Variants of a nanobody against a Bacillus DnaD domain-containing protein

Our target is a DnaD domain-containing protein from Bacillus: MEKLEEYICTLSSKGFKLGEEAIGFIYFGKEMTSAPDWIANIAIECTLKAQRRFDGGFYVSLLETLMNNKVSSRKEAYYLMKEYGIQVS

Our starting nanobody, numbered sequentially along the chain, is: DVQLVESGGGLVQPGGSLRLSCAASGFTSSISVMGWFRQAPGKEREFIGSIEPGNGKTFYAVSEKGRFTISRDNSKNTLYLQMNSLRPEDTAVYYCAALLRGGPHGYEGYWGQGTLVTVSS

Structure prediction before any mutation:
């Protein structure tokens, strides 16, 4: 699984340049929910797809949803996000 | 040492209001973001919302429906949560949280000990 820092760099290389405030908020949500990097990466991806911009509150809500449902794989995580009305593909 | 101390919790009737405070002290670097979480009995901790001290920008959880307002007193490094139209399901321990930037690649998170809000007739 890609590390969070690597994923942020990947987003930048693809034209999704997150500002310092967004990056700080990304780490805030990850630290406060105790989420692993791979769950944080999915939450970021789904936030950008659903909102077409980074929304910190949306991001943390997705983190909590993923952690509370104890998802164990990317496939399970995307399935759950689809159930919450988020188009992931 | 960084400390976050919540206050203002207590017993309130349904439909009532409470204002929670979180006093931050002991920090040696700037606070990047502060926020509120809560944990109801038997449930997981959930995000309420947050504020970025540098620009005053607030974010609220998707599930939040406009009854709660986050604000900050810049002069005292105090975070507030104004809660209106309270309902029994708002009964929870409310936690203040803060993230400090420790360097170019580091962040450090801090939690308060929580304050209990009980909404009951």

Every structure and binding outcome here comes from computation, and none from experiment.

We begin with Tyr107Ile, in the binder's CDR3, where the tyrosine rests against the target's Gly24 and Tyr27. This form is predicted to grip the target far less tightly than the starting design, which remains the current lead. No reliable bound structure emerges, which suggests that, in this setting, isoleucine cannot stand in for the ring.

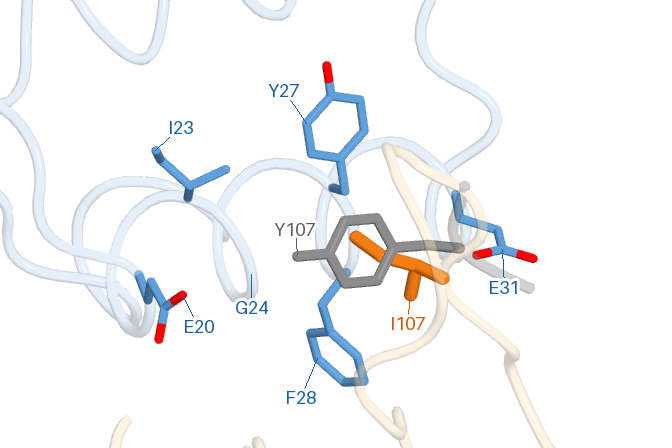
Tyr107Ile is shown with the old side chain in gray, the new in orange, and target residues including Gly24 and Tyr27 in blue. The close-ups each come from a single predicted structure, whose polar contacts are dashed; the text follows the consensus of the predictions, so the two can differ.

Tyr107Val exchanges the same tyrosine for valine. This mutant is classed as sharply lowering predicted affinity. Its placement is uncertain too, and perhaps a short, branched side chain covers too little of the target helix here.

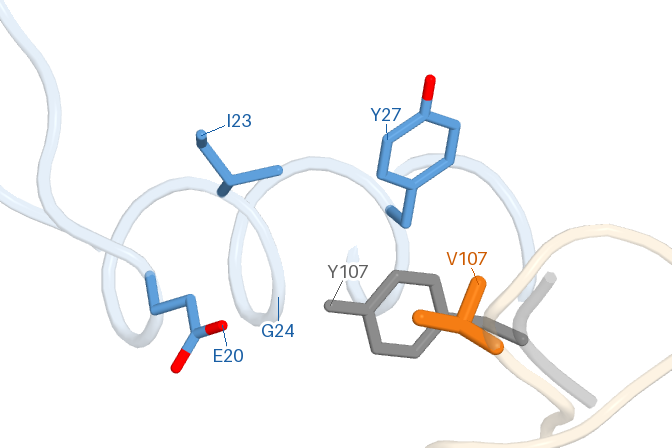
Tyr107Val appears beside target Glu20, Ile23, Gly24 and Tyr27.

Now take Gly35Trp+Glu52Asn. The binder's Gly35, in CDR1, just grazes target Phe28, while its Glu52, in CDR2, lies against the similarly charged target Glu21. Grafting the pair onto the current lead greatly loosens its modelled grip. We get no dependable complex. Tryptophan may be too big for the space a glycine leaves, but we cannot separate the two replacements.

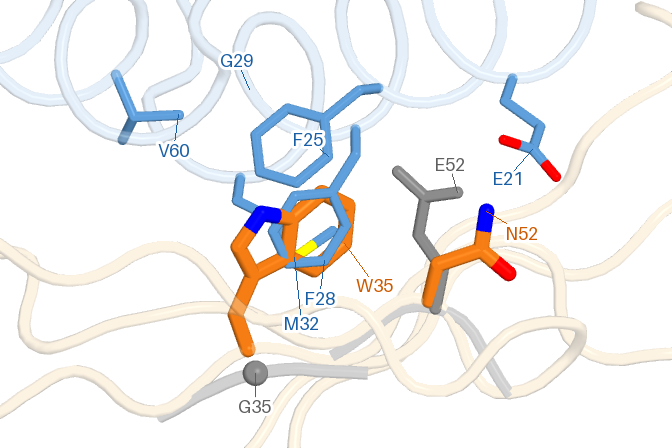
Gly35Trp+Glu52Asn is laid onto the earlier design's pose, near target Glu21, Phe25 and Phe28.

Leu99Ala shortens a CDR3 side chain that nestles among the target's Tyr27, Phe28 and Glu31. We expect this mutant to lose affinity. It cannot be placed with confidence, and a plausible reading is that it gives up hydrophobic contact with nothing to compensate.

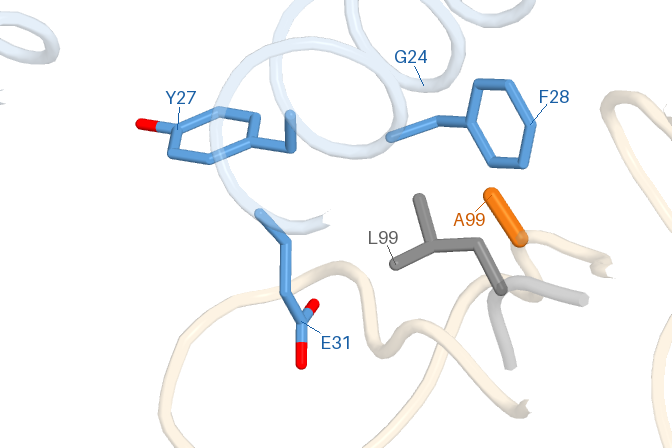
Leu99Ala is shown with target Tyr27, Phe28 and Glu31.

In Ser32Asp+Phe59Ser, the CDR1 serine has no steady partner, and the CDR2 phenylalanine lies on target Phe25 and Gly56. The mutant's computed affinity comes out ahead, so it becomes the current lead. The binder's Asp32 brushes target Gly24, and its Ser59 still meets Phe25. Elsewhere, binder Ser50 gains contact with target Phe28, and binder Glu52 eases off target Glu21. The smaller residue at 59 may let CDR2 settle differently, though neither replacement can claim the credit alone.

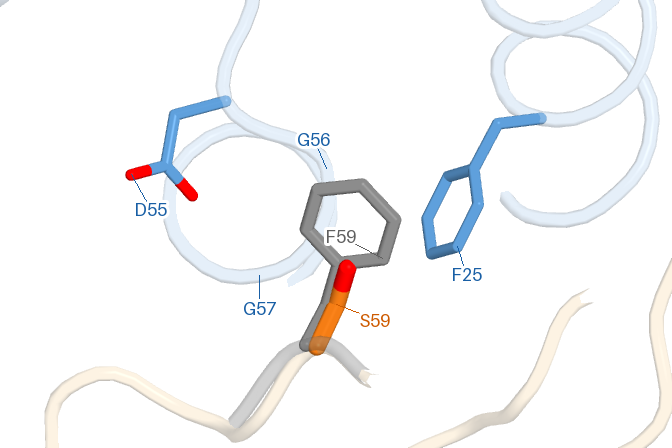
Phe59Ser is shown beside target Phe25, Gly56 and Gly57.

Arg101Lys changes a CDR3 arginine that, in the current lead, only skims target Glu20. The lysine form is predicted to grip about as tightly, and we keep the arginine. Lysine makes a salt bridge with Glu20, while binder Ser50 loses target Phe28. The gain and loss may cancel, or either positive side chain may serve.

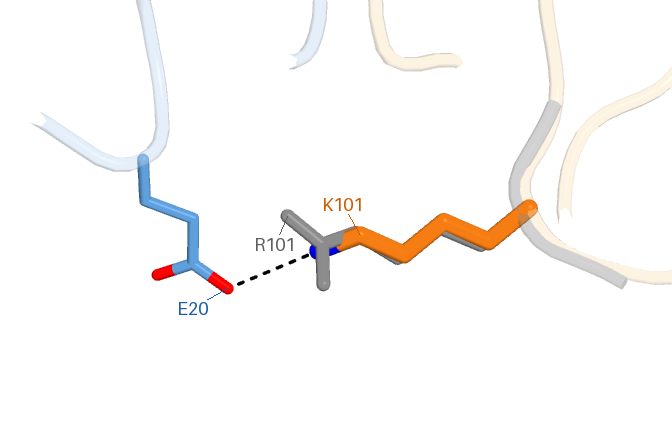
Arg101Lys appears opposite target Glu20.

Leu99Lys replaces the binder leucine now touching target Gly24, Tyr27, Phe28 and Glu31. The prediction marks it as strongly affinity-lowering. There is no trustworthy bound arrangement. Although Glu31 offers an opposite charge, burying lysine beside two aromatic rings probably costs more than that pairing could return.

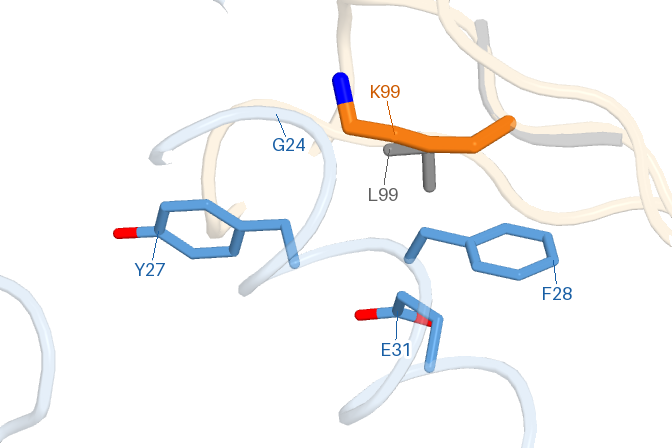
Leu99Lys is laid onto the earlier design's pose, among target Tyr27, Phe28 and Glu31.

Consider Glu52Thr, at the binder glutamate that sits close to target Glu21. Adding it to the current lead improves the modelled grip, and we carry it forward. Threonine touches Glu21 only lightly, and binder Ser59 gains a hydrogen bond to the backbone of target Gly57. The likely benefit is relief of the repulsion between two negative charges.

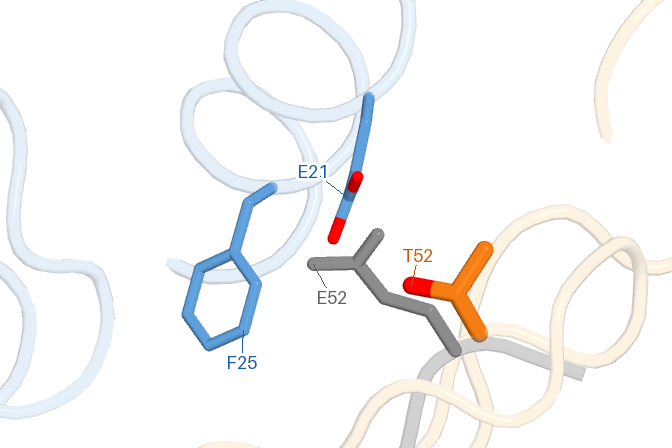
Glu52Thr is shown with target Glu21 and Phe25.

Next comes Lys57Arg+Leu99Tyr+Tyr110Trp. The CDR2 lysine grazes target Glu21. In CDR3, the leucine lies against target Tyr27, Phe28 and Glu31, and the tyrosine just reaches Met32. This mutant is expected to lose a great deal of affinity. Yet its Arg57 forms a salt bridge with Glu21, and its Tyr99 keeps the leucine's partners. Its Trp110 has no lasting contact, and its Ala97 loses target Phe28. Extra bulk may disturb CDR3's fit, and a new salt bridge is evidently no guarantee.

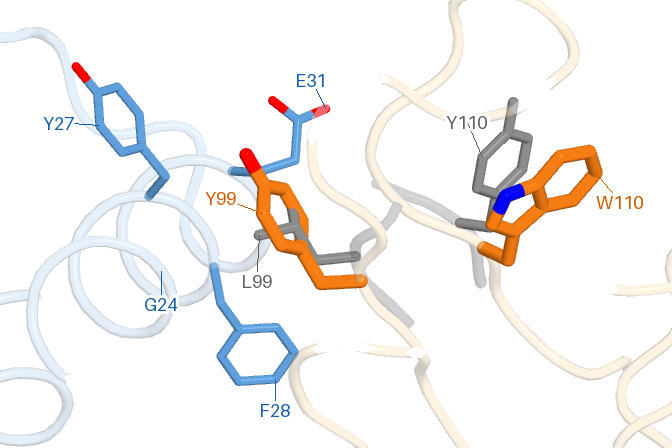
Leu99Tyr+Tyr110Trp appears with target Tyr27, Phe28 and Glu31.

Val33Tyr+Ser59Phe+Leu99Ala involves all three binding loops. The CDR1 valine touches target Phe28, the serine meets target Phe25 and bonds to the Gly57 backbone, and the leucine has the same partners as before. Set against the current lead, predicted affinity comes out far behind. No convincing complex forms in the model. Leu99Ala was already unfavorable alone, phenylalanine lacks serine's hydroxyl, and tyrosine may crowd position 33, so all three could contribute.

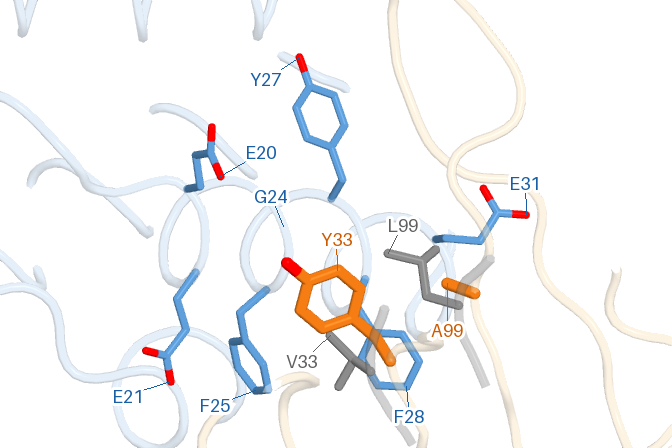
Val33Tyr+Leu99Ala is shown near target Phe25, Tyr27, Phe28 and Glu31.

Asn55Ser alters a CDR2 asparagine that hydrogen-bonds to target Glu21. The serine form is predicted to hold the target more tightly and becomes the current lead. Serine bonds to the same glutamate, so the contacts do not explain the gain.

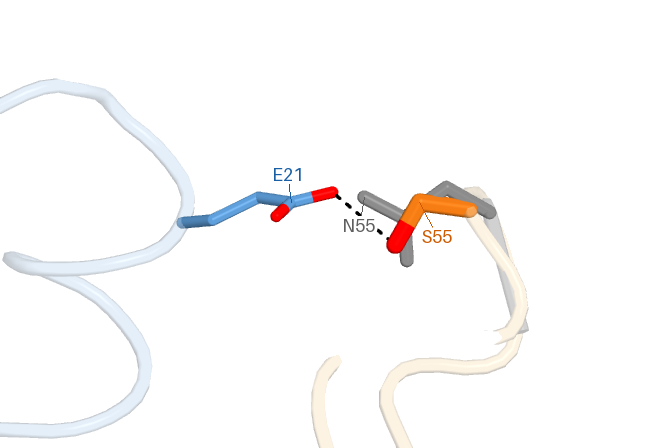
Asn55Ser appears next to target Glu21.

Ala97His+Leu99Phe+Gly109Lys enlarges three CDR3 residues. The alanine sits against target Phe28 and Met32, the leucine against Tyr27, Phe28 and Glu31, and the glycine skims Glu31 and Met32. Computation labels this mutant strongly affinity-lowering. Still, the binder's His97 and Phe99 keep those partners, and its Lys109 forms a salt bridge with Glu31 and leans on Met32. Other contacts appear, including a salt bridge from binder Arg101 to target Glu20, while binder Glu44 loses target Asn68. These contacts hardly account for the drop, though crowding is a possibility.

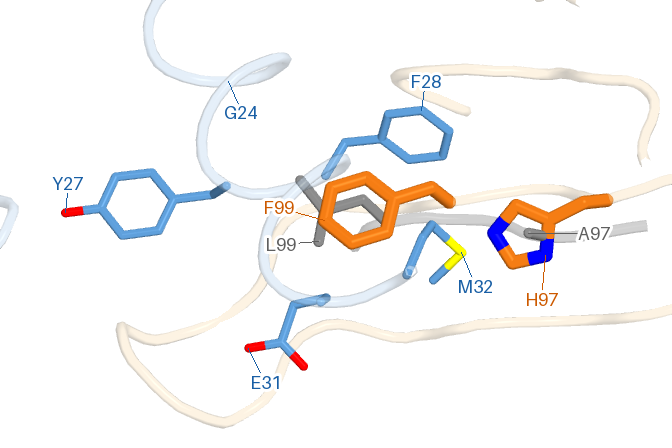
Ala97His+Leu99Phe is shown with target Tyr27, Phe28, Glu31 and Met32.

Ala97Gln changes only that binder alanine, facing target Phe28 and Met32. Putting it into the current lead greatly weakens the predicted grip. We have no reliable structure to inspect, but a longer, polar side chain probably fits poorly in a snug hydrophobic spot.

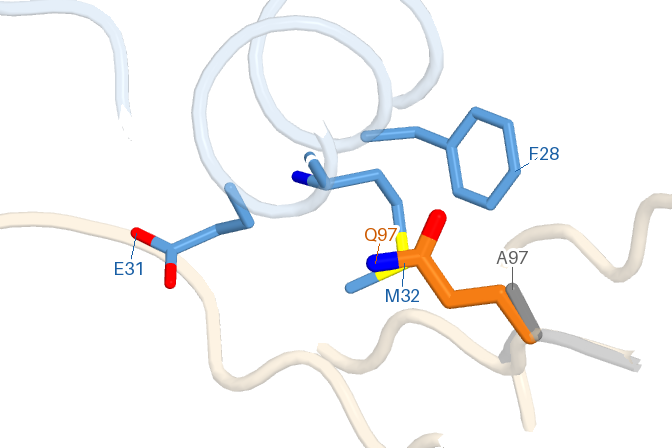
Ala97Gln is laid onto the earlier design's pose, beside target Phe28, Glu31 and Met32.

Thr52Glu puts glutamate back where the binder's threonine now rests on target Glu21. We expect this mutant to lose much of its affinity. The glutamate also presses on Glu21, bringing like charges together, which supports repulsion as the explanation at this position.

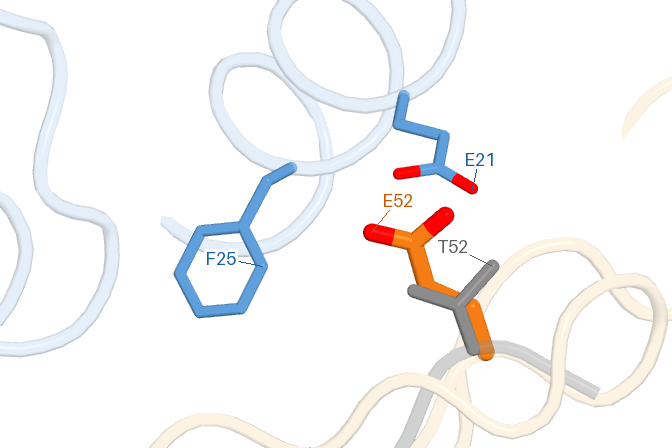
Thr52Glu is shown with target Glu21 and Phe25.

Now take Pro53Val+Ser55Gly+Tyr107Ile. The CDR2 proline has no steady target contact, the serine hydrogen-bonds to target Glu21, and the tyrosine covers target Gly24 and Tyr27. Computed affinity comes out ahead, and all three replacements enter the current lead. The binder's Val53 still has no partner, its Gly55 only brushes Glu21, and its Ile107 lies on Tyr27 and Glu31. Meanwhile, binder Thr52 gains a hydrogen bond to Glu21, and binder Val33 and Ser50 reach target Gly24 and Phe28, respectively. Remember that Tyr107Ile alone fared very badly in the starting design. Removing a proline and adding a glycine may let CDR2 reseat, so the isoleucine's effect seems to depend on the rest of the binder.

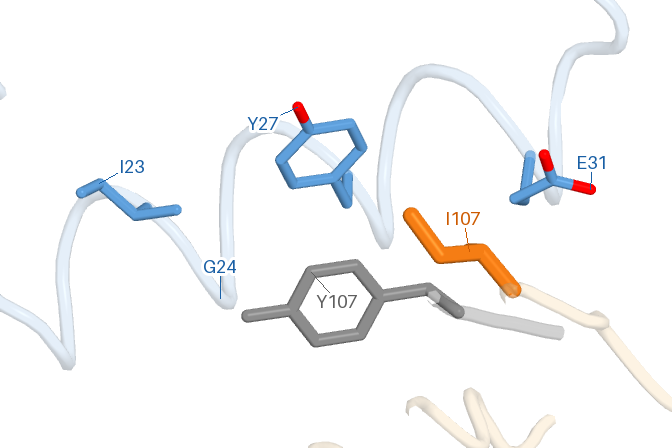
Tyr107Ile appears with target Ile23, Gly24, Tyr27 and Glu31.

In Gly35Lys+Ile51Thr+Lys57Arg, the glycine grazes target Phe28, the CDR2 isoleucine grazes Phe25, and the lysine now lies along Glu21 and Phe25. This mutant is rated as severely lowering predicted affinity. Its binding position is unresolved. Both mutants that enlarge binder position 35 fare badly, hinting at little room there, although each carries other replacements.

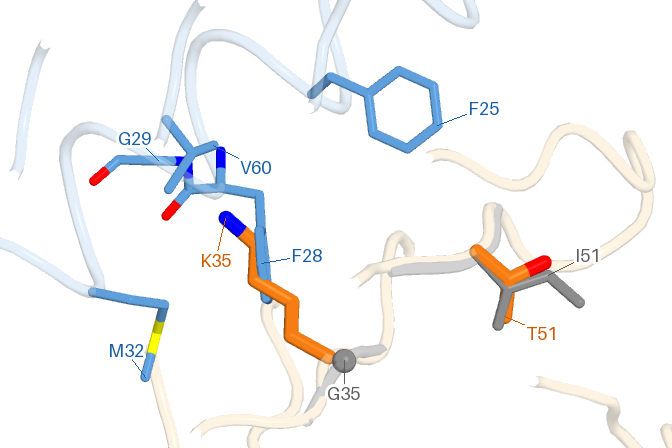
Gly35Lys+Ile51Thr is laid onto the earlier design's pose, near target Phe25, Phe28 and Met32.

Val33Tyr+Leu100Ser changes a binder valine tucked against target Gly24, Phe25 and Phe28, and a CDR3 leucine with no regular partner. Grafting these onto the current lead loosens its modelled grip considerably. The complex cannot be modelled with confidence. Crowding by tyrosine is again a reasonable suspect, but the leucine might also support its own loop.

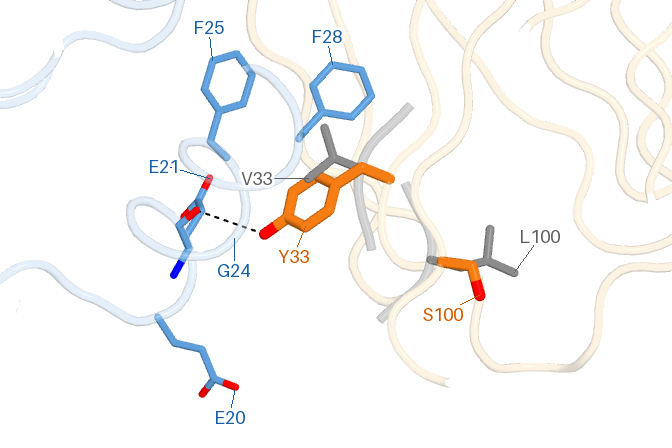
Val33Tyr+Leu100Ser is shown with target Gly24, Phe25 and Phe28.

Thr52Glu+Gly55Ser returns us to CDR2, where the threonine bonds to target Glu21 and touches Phe25, and the glycine just reaches Glu21. This mutant is expected to lose affinity heavily. Serine regains its hydrogen bond to Glu21, but glutamate trades the threonine's bond for a meeting of like charges. Binder Lys57 loses target Glu21 and Phe25, and binder Val33 loses target Gly24. Given Thr52Glu on its own, repulsion is the likelier cause.

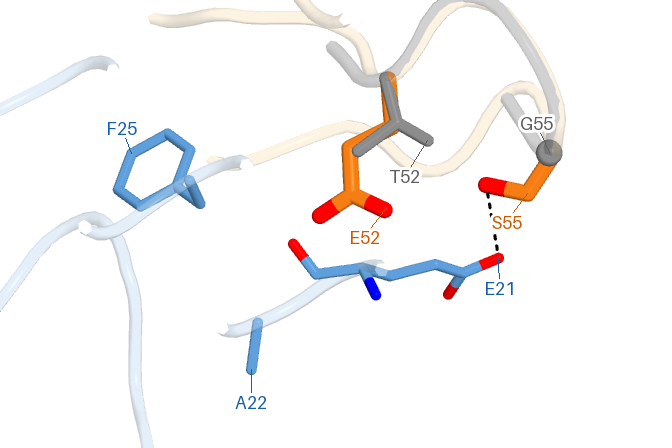
Thr52Glu+Gly55Ser appears beside target Glu21, Ala22 and Phe25.

Thr52Glu+Leu99Gly+Ile107Tyr changes that threonine along with the binder leucine on target Tyr27, Phe28 and Glu31 and the isoleucine on Tyr27 and Glu31. Predicted affinity comes out about even, and the current lead stays. The binder's Glu52 is again near target Glu21, its Gly99 scarcely meets Phe28, and its Tyr107 lies on Tyr27 and Phe28. Binder Val62 gains contact with target Ser61, and binder Arg101 bonds to the backbone of target Glu20, while the binder's Val33, Phe37 and Ser50 lose some packing. Perhaps tyrosine partly fills the space the leucine leaves, but the contacts do not fully explain why glutamate is tolerated here.

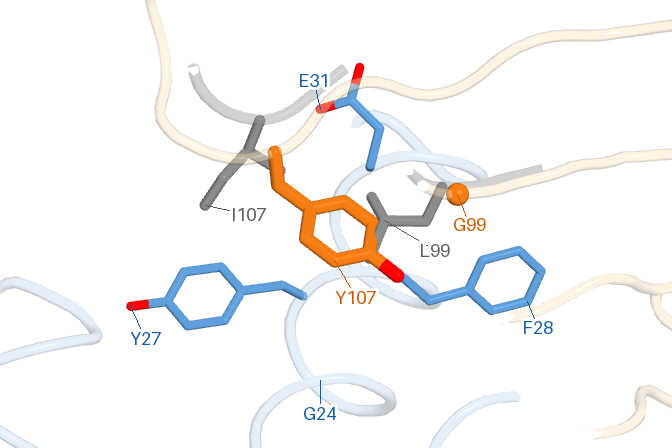
Leu99Gly+Ile107Tyr is shown with target Gly24, Tyr27, Phe28 and Glu31.

The best design overall therefore carries Ser32Asp+Glu52Thr+Pro53Val+Asn55Gly+Phe59Ser+Tyr107Ile. Its interface is confidently modelled, and it is predicted to bind far better than the start.

Here is its sequence: DVQLVESGGGLVQPGGSLRLSCAASGFTSSIDVMGWFRQAPGKEREFIGSITVGGGKTSYAVSEKGRFTISRDNSKNTLYLQMNSLRPEDTAVYYCAALLRGGPHGIEGYWGQGTLVTVSS

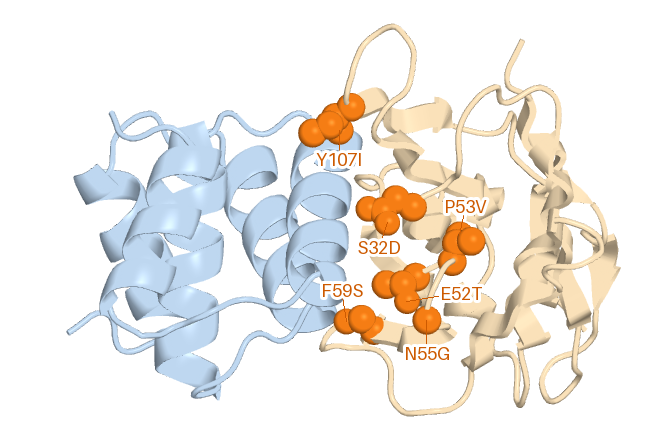
The whole final complex is shown with the target in pale blue, the binder in pale orange, and side chains that differ from the start as orange spheres.

So what does this target want from a binder? The predictions favor a close, largely hydrophobic fit over the target helix bearing Gly24, Phe25, Tyr27, Phe28 and Met32. The binder supplies it with Val33, Ser50, Ala97, Leu99 and Ile107, backed by the framework's Phe37 and Trp111. Position 97 is best kept small, as probably are 33 and 35. Leucine is the safest choice at 99, while the choice between isoleucine and tyrosine at 107 depends on the surrounding sequence.

Around target Glu21, they favor a small, neutral hydrogen-bond donor, threonine, at binder position 52, with a small residue at 55. Binder Ser59 bonds to the backbone of target Gly56 and Gly57, and either arginine or lysine at binder position 101 suits target Glu20. The framework's Phe47 and Val62 extend the interface to target Phe58, Val60, Ser61 and Glu64, though no mutant tests them.

The predictions generally disfavor a negative charge at binder position 52, lysine at 99, and added bulk facing target Phe28. They also caution us to judge replacements in combination, since extra salt bridges do not assure a gain, and a replacement that fails alone can still belong to the best design.